The target is an anti-sigma factor antagonist from Actinokineospora.

Target sequence: MNNEPVTATVERGEGRVVVRVSGEVDMATAPVLAEALDRAFTGGDPARVVVDLTGVSFFASSGLALLAQTSARARDTDTDVVVVVAPGGPTERAITVTSMDRSIRVVHDLAGATSDSA

Starting nanobody (VHH), numbered sequentially along the chain: QVQLVESGGGLVQAGDSLRLSCAASGLTSSIAVMGWFRQAPGREREFVASIIGDIILGYGTDSVKGRFAISRDNAKNTMYLQMNSLKPEDTAVYYCAAIRFGYVVGGYDYWGQGTQVTVSS

Co-folded model of the target and the binder:
Amino acid sequence: MNNEPVTATVERGEGRVVVRVSGEVDMATAPVLAEALDRAFTGGDPARVVVDLTGVSFFASSGLALLAQTSARARDTDTDVVVVVAPGGPTERAITVTSMDRSIRVVHDLAGATSDSA
Amino acid sequence: QVQLVESGGGLVQAGDSLRLSCAASGLTSSIAVMGWFRQAPGREREFVASIIGDIILGYGTDSVKGRFAISRDNAKNTMYLQMNSLKPEDTAVYYCAAIRFGYVVGGYDYWGQGTQVTVSS
Repeated sequence: MNNEPVTATVERGEGRVVVRVSGEVDMATAPVLAEALDRAFTGGDPARVVVDLTGVSFFASSGLALLAQTSARARDTDTDVVVVVAPGGPTERAITVTSMDRSIRVVHDLAGATSDSA
Repeated sequence: QVQLVESGGGLVQAGDSLRLSCAASGLTSSIAVMGWFRQAPGREREFVASIIGDIILGYGTDSVKGRFAISRDNAKNTMYLQMNSLKPEDTAVYYCAAIRFGYVVGGYDYWGQGTQVTVSS
């Protein structure tokens, strides 16, 4: 298991917010992602939040819990949420084995994250 | 360490409703995801629905979506599957399954023994 520090940055612009995450997401580091997601929803009332997980090297069930909570919050605030994952990576596997992709939009690159029609 | 027991199956007619229950016992605080699967004779096991906490993660096919509803009572460590407008193609053994927090390796770690649902035309 890599000992990479978790980072989560929030970038705003043009009615959308991009939360970029790198490192390992587990019980100890999930609060970093939770704080970034909270900032994404509480500033500027974005029409879309893009959660870029392509830099994530490990994604535990605590990460899945955060994505589920984010999906619920998006419904409550009428916000569109798109998750970007590396093809075949640990985040995509976690999402697919739990069938979360039936509840949240998952794409493999930013071109898919900017699409308004699915 | 975690045991899952399904109940509520039976023989019903097309158009009827059934509610399945899955009671979890043991180290239940470790359960993150619960799900329903089904297996008809001669077919592969198929995903029906899953839930984390009270957040629905997804449904397996469009024909299930809209007719079936997954829910979870976390205080009772019990998951439910409300099945409405049942069709003969819903005939299967229904299985409850679970994934633990912190361990997403190969998917669901715990499985019940199943409950038979038979829908006559």

All structures and outcomes here come from a structural model, so they are plausible predictions that no measurement has checked.

What happens when the binder's CDR2 takes I to N at position 52 and L to M at position 57? I52 rests against the target's A65, while L57 lies on the target's T98 and M100 and makes a backbone hydrogen bond to its S103.

The pair is predicted to diminish binding, so the starting design remains the parent, the best design so far. The model cannot place the variant with confidence. Polar asparagine may suit a nonpolar contact poorly, though the flexible methionine could also contribute.

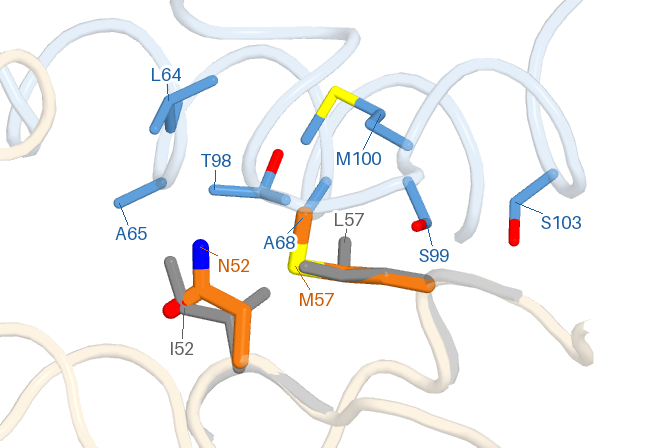
I to N at position 52 and L to M at position 57, overlaid on the parent's pose near target A65, T98 and M100, with old side chains gray, new ones orange and target residues blue. The close-ups each come from a single predicted structure, whose polar contacts are dashed; the discussion ignores those that don't recur across predictions.

Does Y to G at position 59 make a difference? This CDR2 tyrosine only grazes the target's R102.

Predicted binding stays about the same, and the parent is kept. G59 brushes target R102 and S103. Target R102 loses a backbone hydrogen bond with binder G60 but gains packing from binder F47, so the ring seems dispensable.

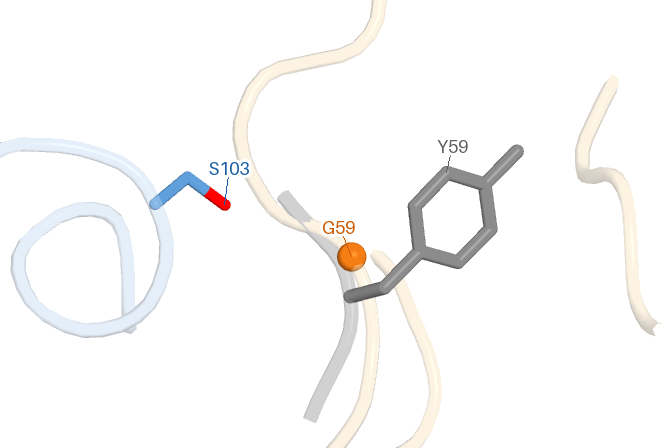
Y to G at position 59, beside target S103.

What about G to R at position 102, in CDR3? The glycine lightly touches the target's A60 and S61.

The replacement is predicted to leave binding essentially unchanged and is not adopted. The new arginine finds no lasting partner, which may explain why its size and charge matter so little. Binder F47 again picks up the target's R102.

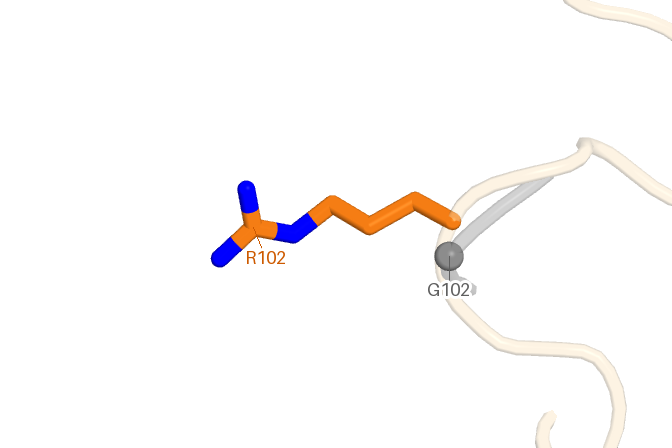
G to R at position 102, with no target residue near enough to draw.

How does the binder respond to Y to T at position 108? This CDR3 tyrosine skims the target's V97 and T98.

This step is predicted to diminish binding, and Y108 stays. No reliable pose emerges. Such light contacts hardly explain the loss; perhaps the ring helps support CDR3.

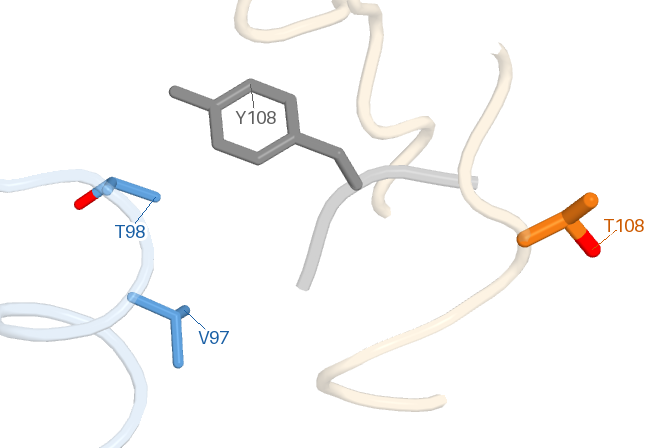
Y to T at position 108, overlaid on the parent's pose near target V97 and T98.

What follows from V to N at position 33 with Y to T at position 59? V33, in CDR1, sits against target T98, and Y59 is at the fringe of target R102.

The model predicts diminished binding, so both are dropped. The variant's placement is uncertain. Since position 59 tolerates glycine, suspicion falls on the polar amide replacing valine, although this step does not isolate it.

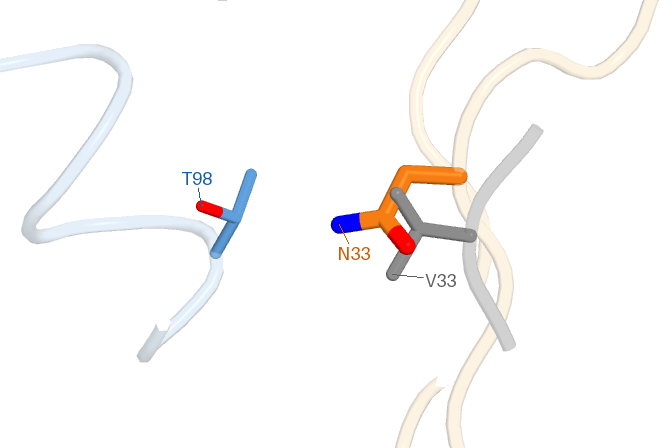
V to N at position 33, beside target T98.

How do L to Y at position 57 and Y to K at position 59 fare? The leucine contacts target T98, M100 and S103, and the tyrosine just reaches target R102.

Together they are predicted to diminish binding, and the parent stands. The model settles on no convincing complex. A hydroxyl may be unwelcome near target M100, or lysine may be repelled by target R102.

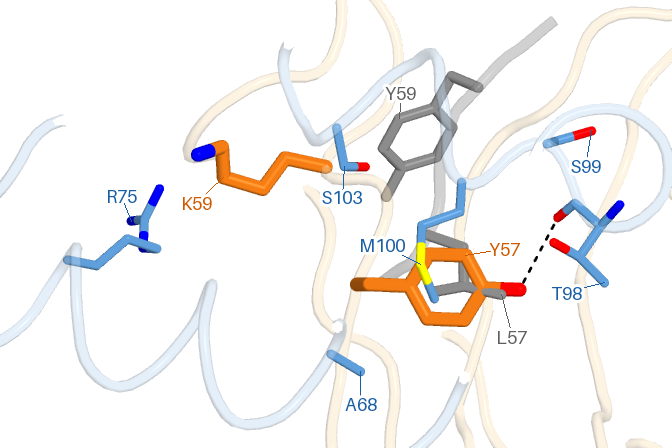
L to Y at position 57 and Y to K at position 59, with target A68, R75, T98, M100 and S103.

What if L to F at position 57 comes with G to A at position 106? L57 lies across target T98 and M100, while G106 in CDR3 brushes target R93.

Predicted binding holds level, and neither is carried forward. F57 keeps target M100 and the backbone bond to S103, trading T98 for A68, and A106 grazes target V97. Binder V104 shifts from target S61 and A94 to F58, while binder I52 and V105 gain target A68 and A60, respectively. The gains and losses appear to cancel.

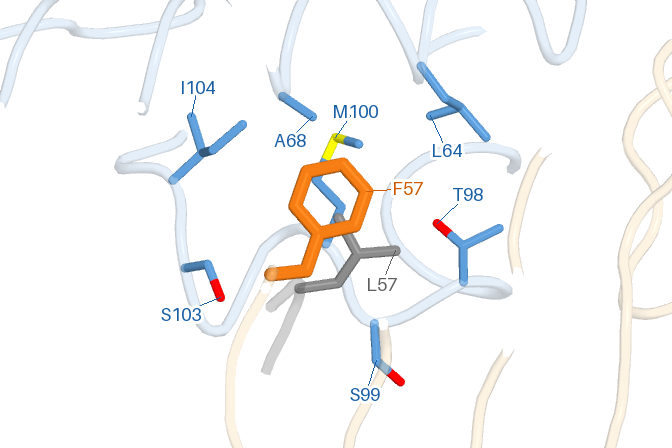
L to F at position 57, among target L64, A68, T98, M100 and S103.

What do G to M at position 58 and V to Y at position 104 do? G58 in CDR2 skirts target S99, R102 and S103, and V104 in CDR3 nestles against target S61, L64 and A94.

They are predicted to diminish binding and are discarded. The variant has no dependable pose. Both replacements add bulk, so crowding at either site is plausible.

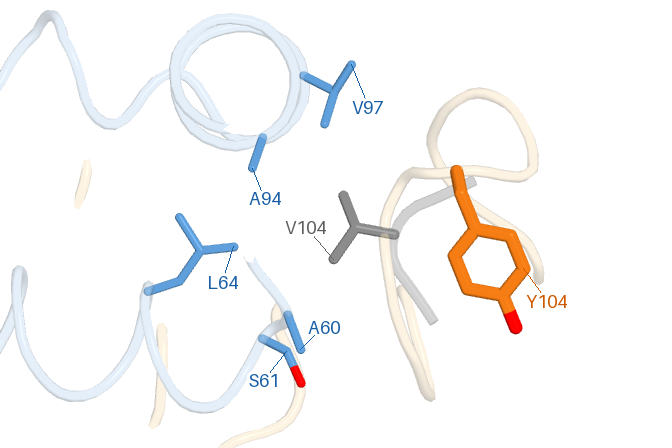
V to Y at position 104, overlaid on the parent's pose near target S61, L64 and A94.

How does CDR3 take I to Y at position 99 with Y to L at position 108? Both old residues lightly touch target T98, and Y108 also reaches target V97.

Diminished binding is the prediction, leaving the parent in place. The model is unsure where this variant sits. Losing the ring at position 108 may be enough, but a larger residue at position 99 could also disturb the loop.

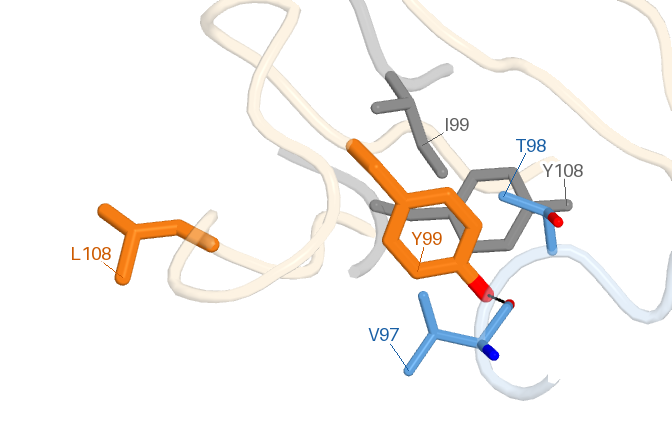
I to Y at position 99 and Y to L at position 108, near target V97 and T98.

And Y to I at position 108 on its own? The tyrosine has the same glancing contact with target V97 and T98.

This too is predicted to diminish binding and is set aside, again without a trustworthy pose. Threonine and isoleucine each fall short alone, which suggests that the position needs something of tyrosine's size or shape that hydrophobicity does not supply.

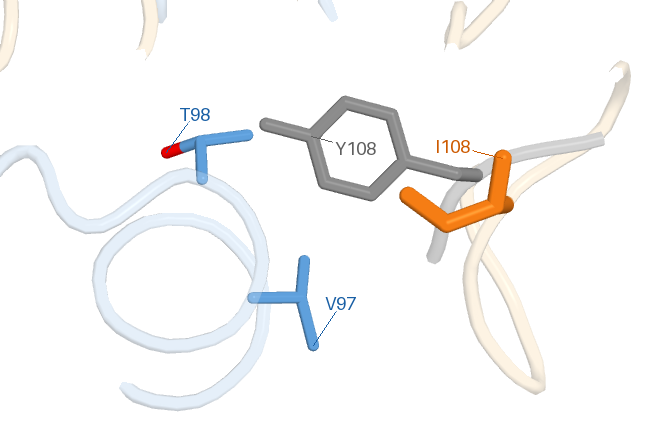
Y to I at position 108, overlaid on the parent's pose near target V97 and T98.

What comes of I to V at position 52 with Y to F at position 103? I52 leans on target A65, while Y103 in CDR3 has no consistent target contact.

The pair is predicted to boost binding, and this variant becomes the parent. V52 keeps target A65, and F103 meets target F58. Binder I31 gains a backbone hydrogen bond to target S61 and binder I55 reaches target A65, though the backbone bonds from binder L57 and G60 disappear. Trimming a carbon and a hydroxyl may let the loops settle differently, but neither replacement can claim the credit alone.

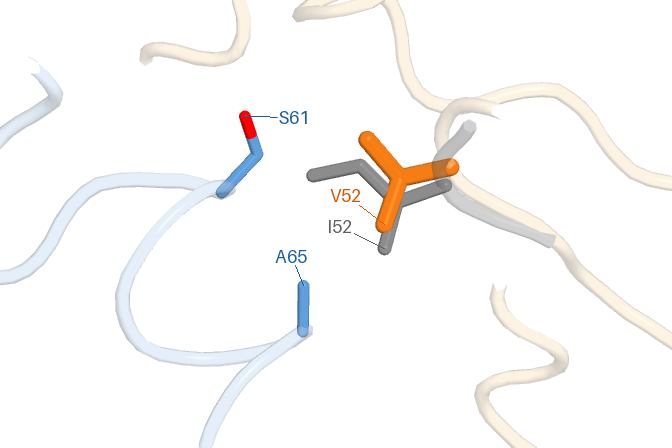
I to V at position 52, near target S61 and A65.

What is the effect of V to I at position 105 and G to D at position 106? In this parent, neither CDR3 residue holds a steady contact with the target.

The model predicts a boost to binding, and both join the parent. I105 fits against target A60, A94 and V97, while D106 forms a salt bridge and a backbone hydrogen bond with target R93. Binder L57 and G60 recover their backbone bonds, and binder F101 reaches target M27. In exchange, binder G102 loses a backbone bond to target S61, and binder F103 and V104 leave target F58 and A94, respectively. Covering a nonpolar patch while pairing with the neighboring charge probably outweighs those losses.

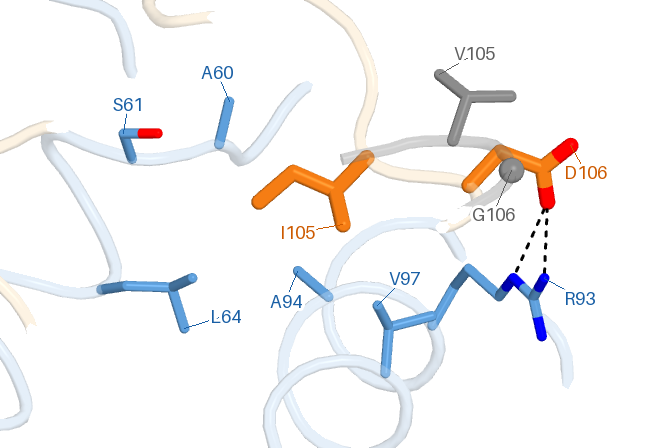
V to I at position 105 and G to D at position 106, with target A60, R93, A94 and V97.

Where does D to P at position 106 lead? The aspartate holds target R93 through its salt bridge and backbone hydrogen bond.

Proline is predicted to diminish binding sharply, so D106 stays. P106 makes no stable contact, binder F101 loses target M27, and binder I105 loses target A60. The charge pair likely matters, though proline's rigid ring may also distort the loop.

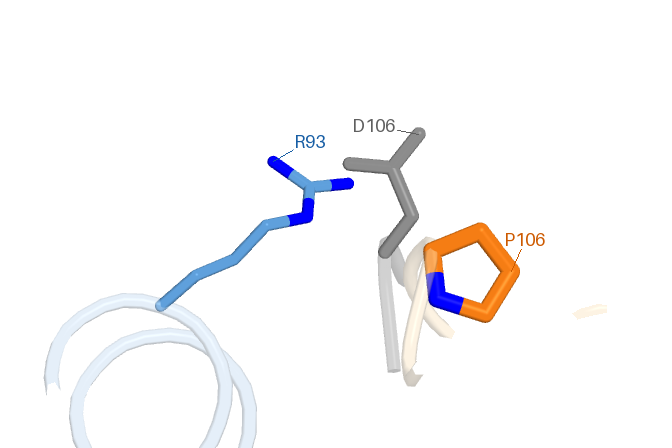
D to P at position 106, beside target R93.

What happens in CDR2 with S to L at position 50 and G to L at position 58? S50 hydrogen-bonds to the backbone of target T98, and G58 has no regular partner.

This step is predicted to diminish binding greatly and is rejected. L50 meets target M100, L58 meets target A68, and binder F47, V52 and I99 add packing. However, the serine's bond is gone, as are binder L57's contact with target T98, I105's with target V97 and D106's backbone bond to target R93. The added bulk seems to displace interactions worth more than those it creates.

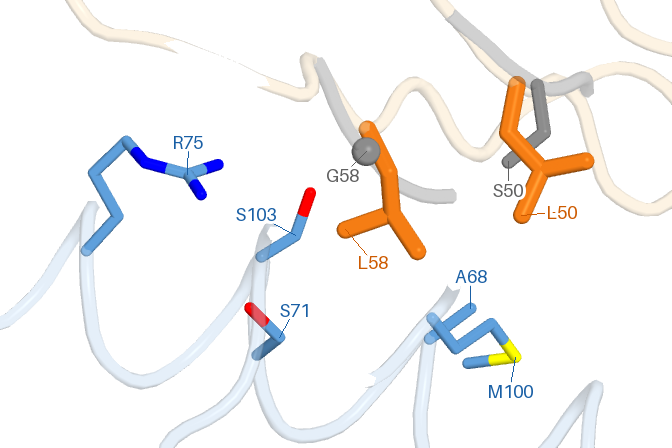
S to L at position 50 and G to L at position 58, near target A68, M100 and S103.

How about V to F at position 104 with G to M at position 107? In CDR3, V104 now rests on target F58, and G107 grazes target V97.

Binding is predicted to stay much the same, and so the parent does too. F104 touches target F58 and P90, while M107 still only grazes V97. Binder L57 loses its bond to target S103 and binder F101 leaves target M27, possibly offsetting the gain.

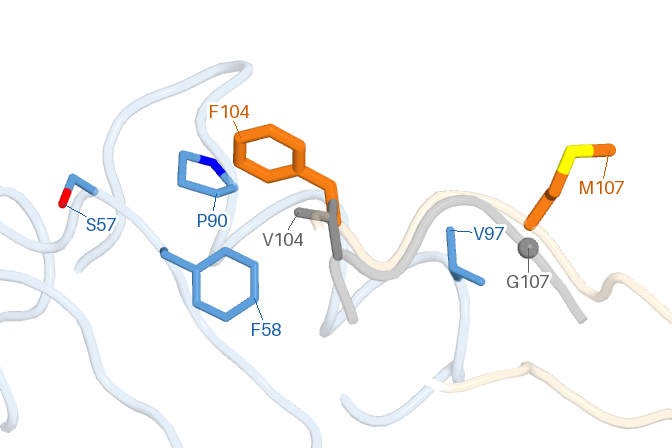
V to F at position 104 and G to M at position 107, with target F58, P90 and V97.

Does I to L at position 55 matter? This CDR2 isoleucine lies against target Q69.

The replacement is predicted to boost binding and enters the parent. L55 keeps target Q69 and adds A68. Leucine is the same size as isoleucine but branches farther from the backbone, which probably fits this stretch of helix better.

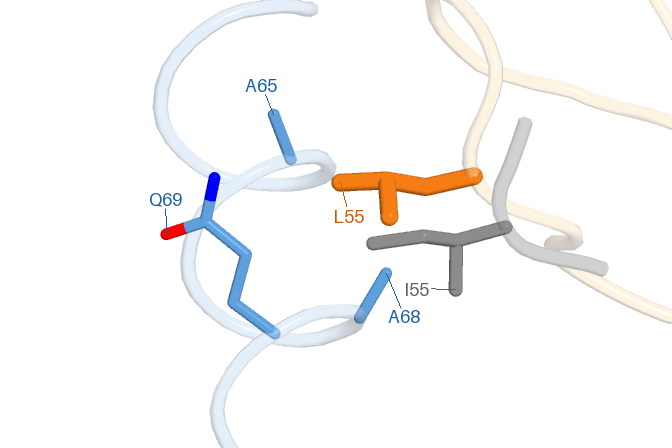
I to L at position 55, against target A65, A68 and Q69.

What do I to V at position 56 and F to S at position 103 bring? I56 in CDR2 skims target A68, and F103 skims target F58 and A60.

They are predicted to diminish binding, and neither is kept. V56 and the new serine still brush target A68 and F58, respectively, but binder I31 loses target S62 and binder F101 loses target S61. The ring at position 103 may help organize the surrounding loops.

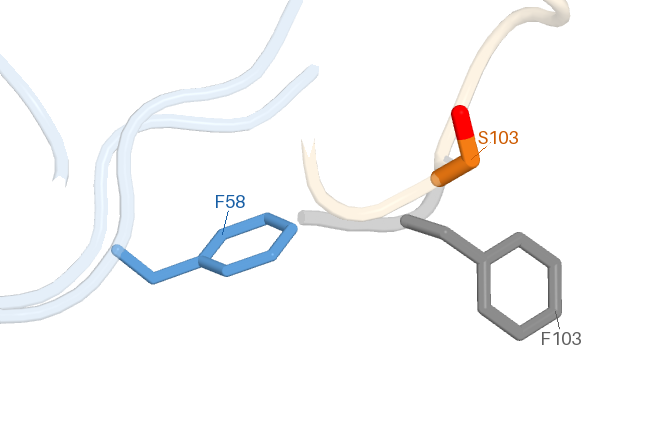
F to S at position 103, beside target F58.

What if I to V at position 56 is paired with V to W at position 104? I56 is at the edge of target A68, and V104 sits on target F58.

Predicted binding is about even, so the parent remains. V56 keeps its light touch, and W104 spans target F58 and P90 without evident benefit. Valine appears tolerable at position 56, which points toward the serine as the previous step's problem.

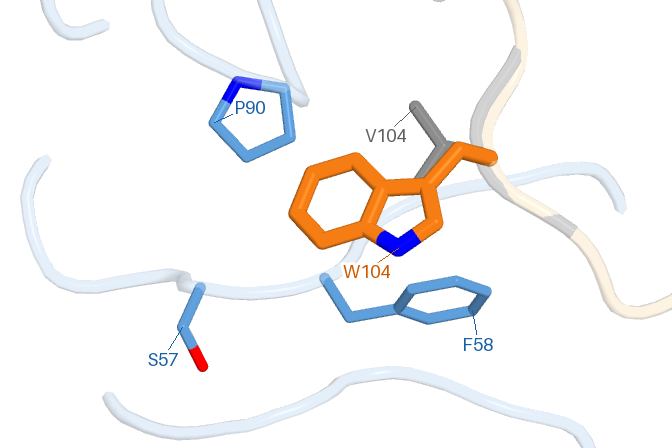
V to W at position 104, near target S57, F58 and P90.

How does V to I at position 33 combine with V to W at position 104? V33 now contacts target S61, and V104 contacts target F58.

The combination is predicted to diminish binding severely and is dropped. I33 reaches target S61, L64 and T98, and W104 again adds target P90, but binder I31 and F101 lose target S62 and S61, respectively. Since tryptophan is tolerated in the previous step, the likelier cause is isoleucine wedging its neighbors away from the target.

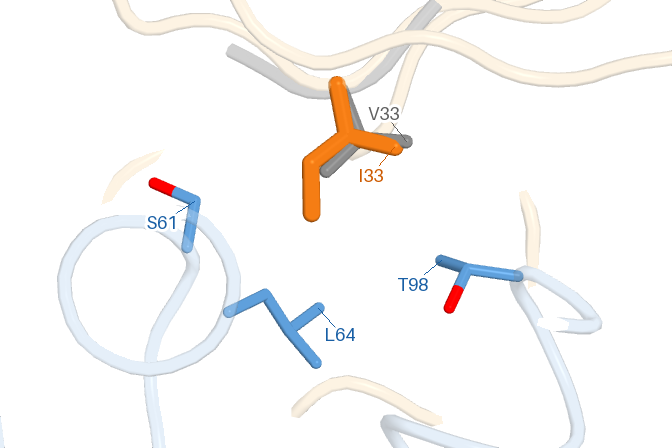
V to I at position 33, among target S61, L64 and T98.

The best design overall carries I to V at position 52, I to L at position 55, Y to F at position 103, V to I at position 105 and G to D at position 106. Together these are predicted to boost binding greatly over the start, with moderate confidence in the modelled interface.

Its sequence: QVQLVESGGGLVQAGDSLRLSCAASGLTSSIAVMGWFRQAPGREREFVASIVGDLILGYGTDSVKGRFAISRDNAKNTMYLQMNSLKPEDTAVYYCAAIRFGFVIDGYDYWGQGTQVTVSS

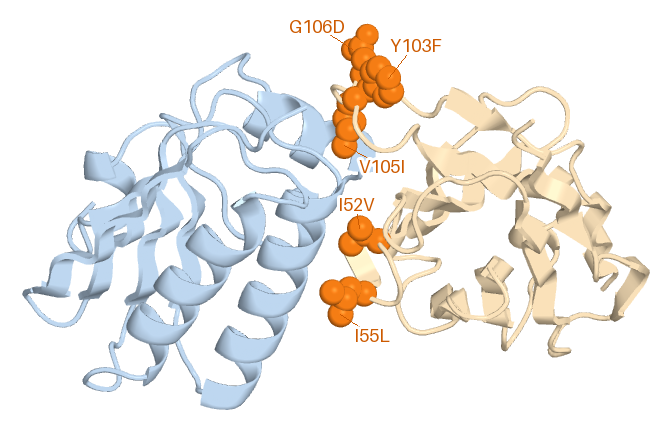
The whole final complex, with the target pale blue, the binder pale orange and side chains that differ from the start as orange spheres.

For this target, the predictions favor closely fitted nonpolar side chains along its helices: binder V52 on target A65, L55 on target A68 and Q69, L57 on target T98 and M100, and I105 on target A94 and V97 and the loop residue A60. They also favor polar anchors, namely an aspartate at binder position 106 facing target R93 and a small hydrogen-bonding serine at position 50 facing the backbone of target T98. Keeping binder I31 and F101 against target S62 and S61 appears useful, as do aromatic rings at binder positions 103 and 108.

The predictions disfavor proline at binder position 106 and smaller residues at 108. Less certainly, because the evidence comes from paired replacements, they argue against asparagine at 33 or 52 and extra bulk at 33, 50 or 58. Large rings at position 104 are tolerated at best, and more contact is no advantage when it unseats interactions already in place.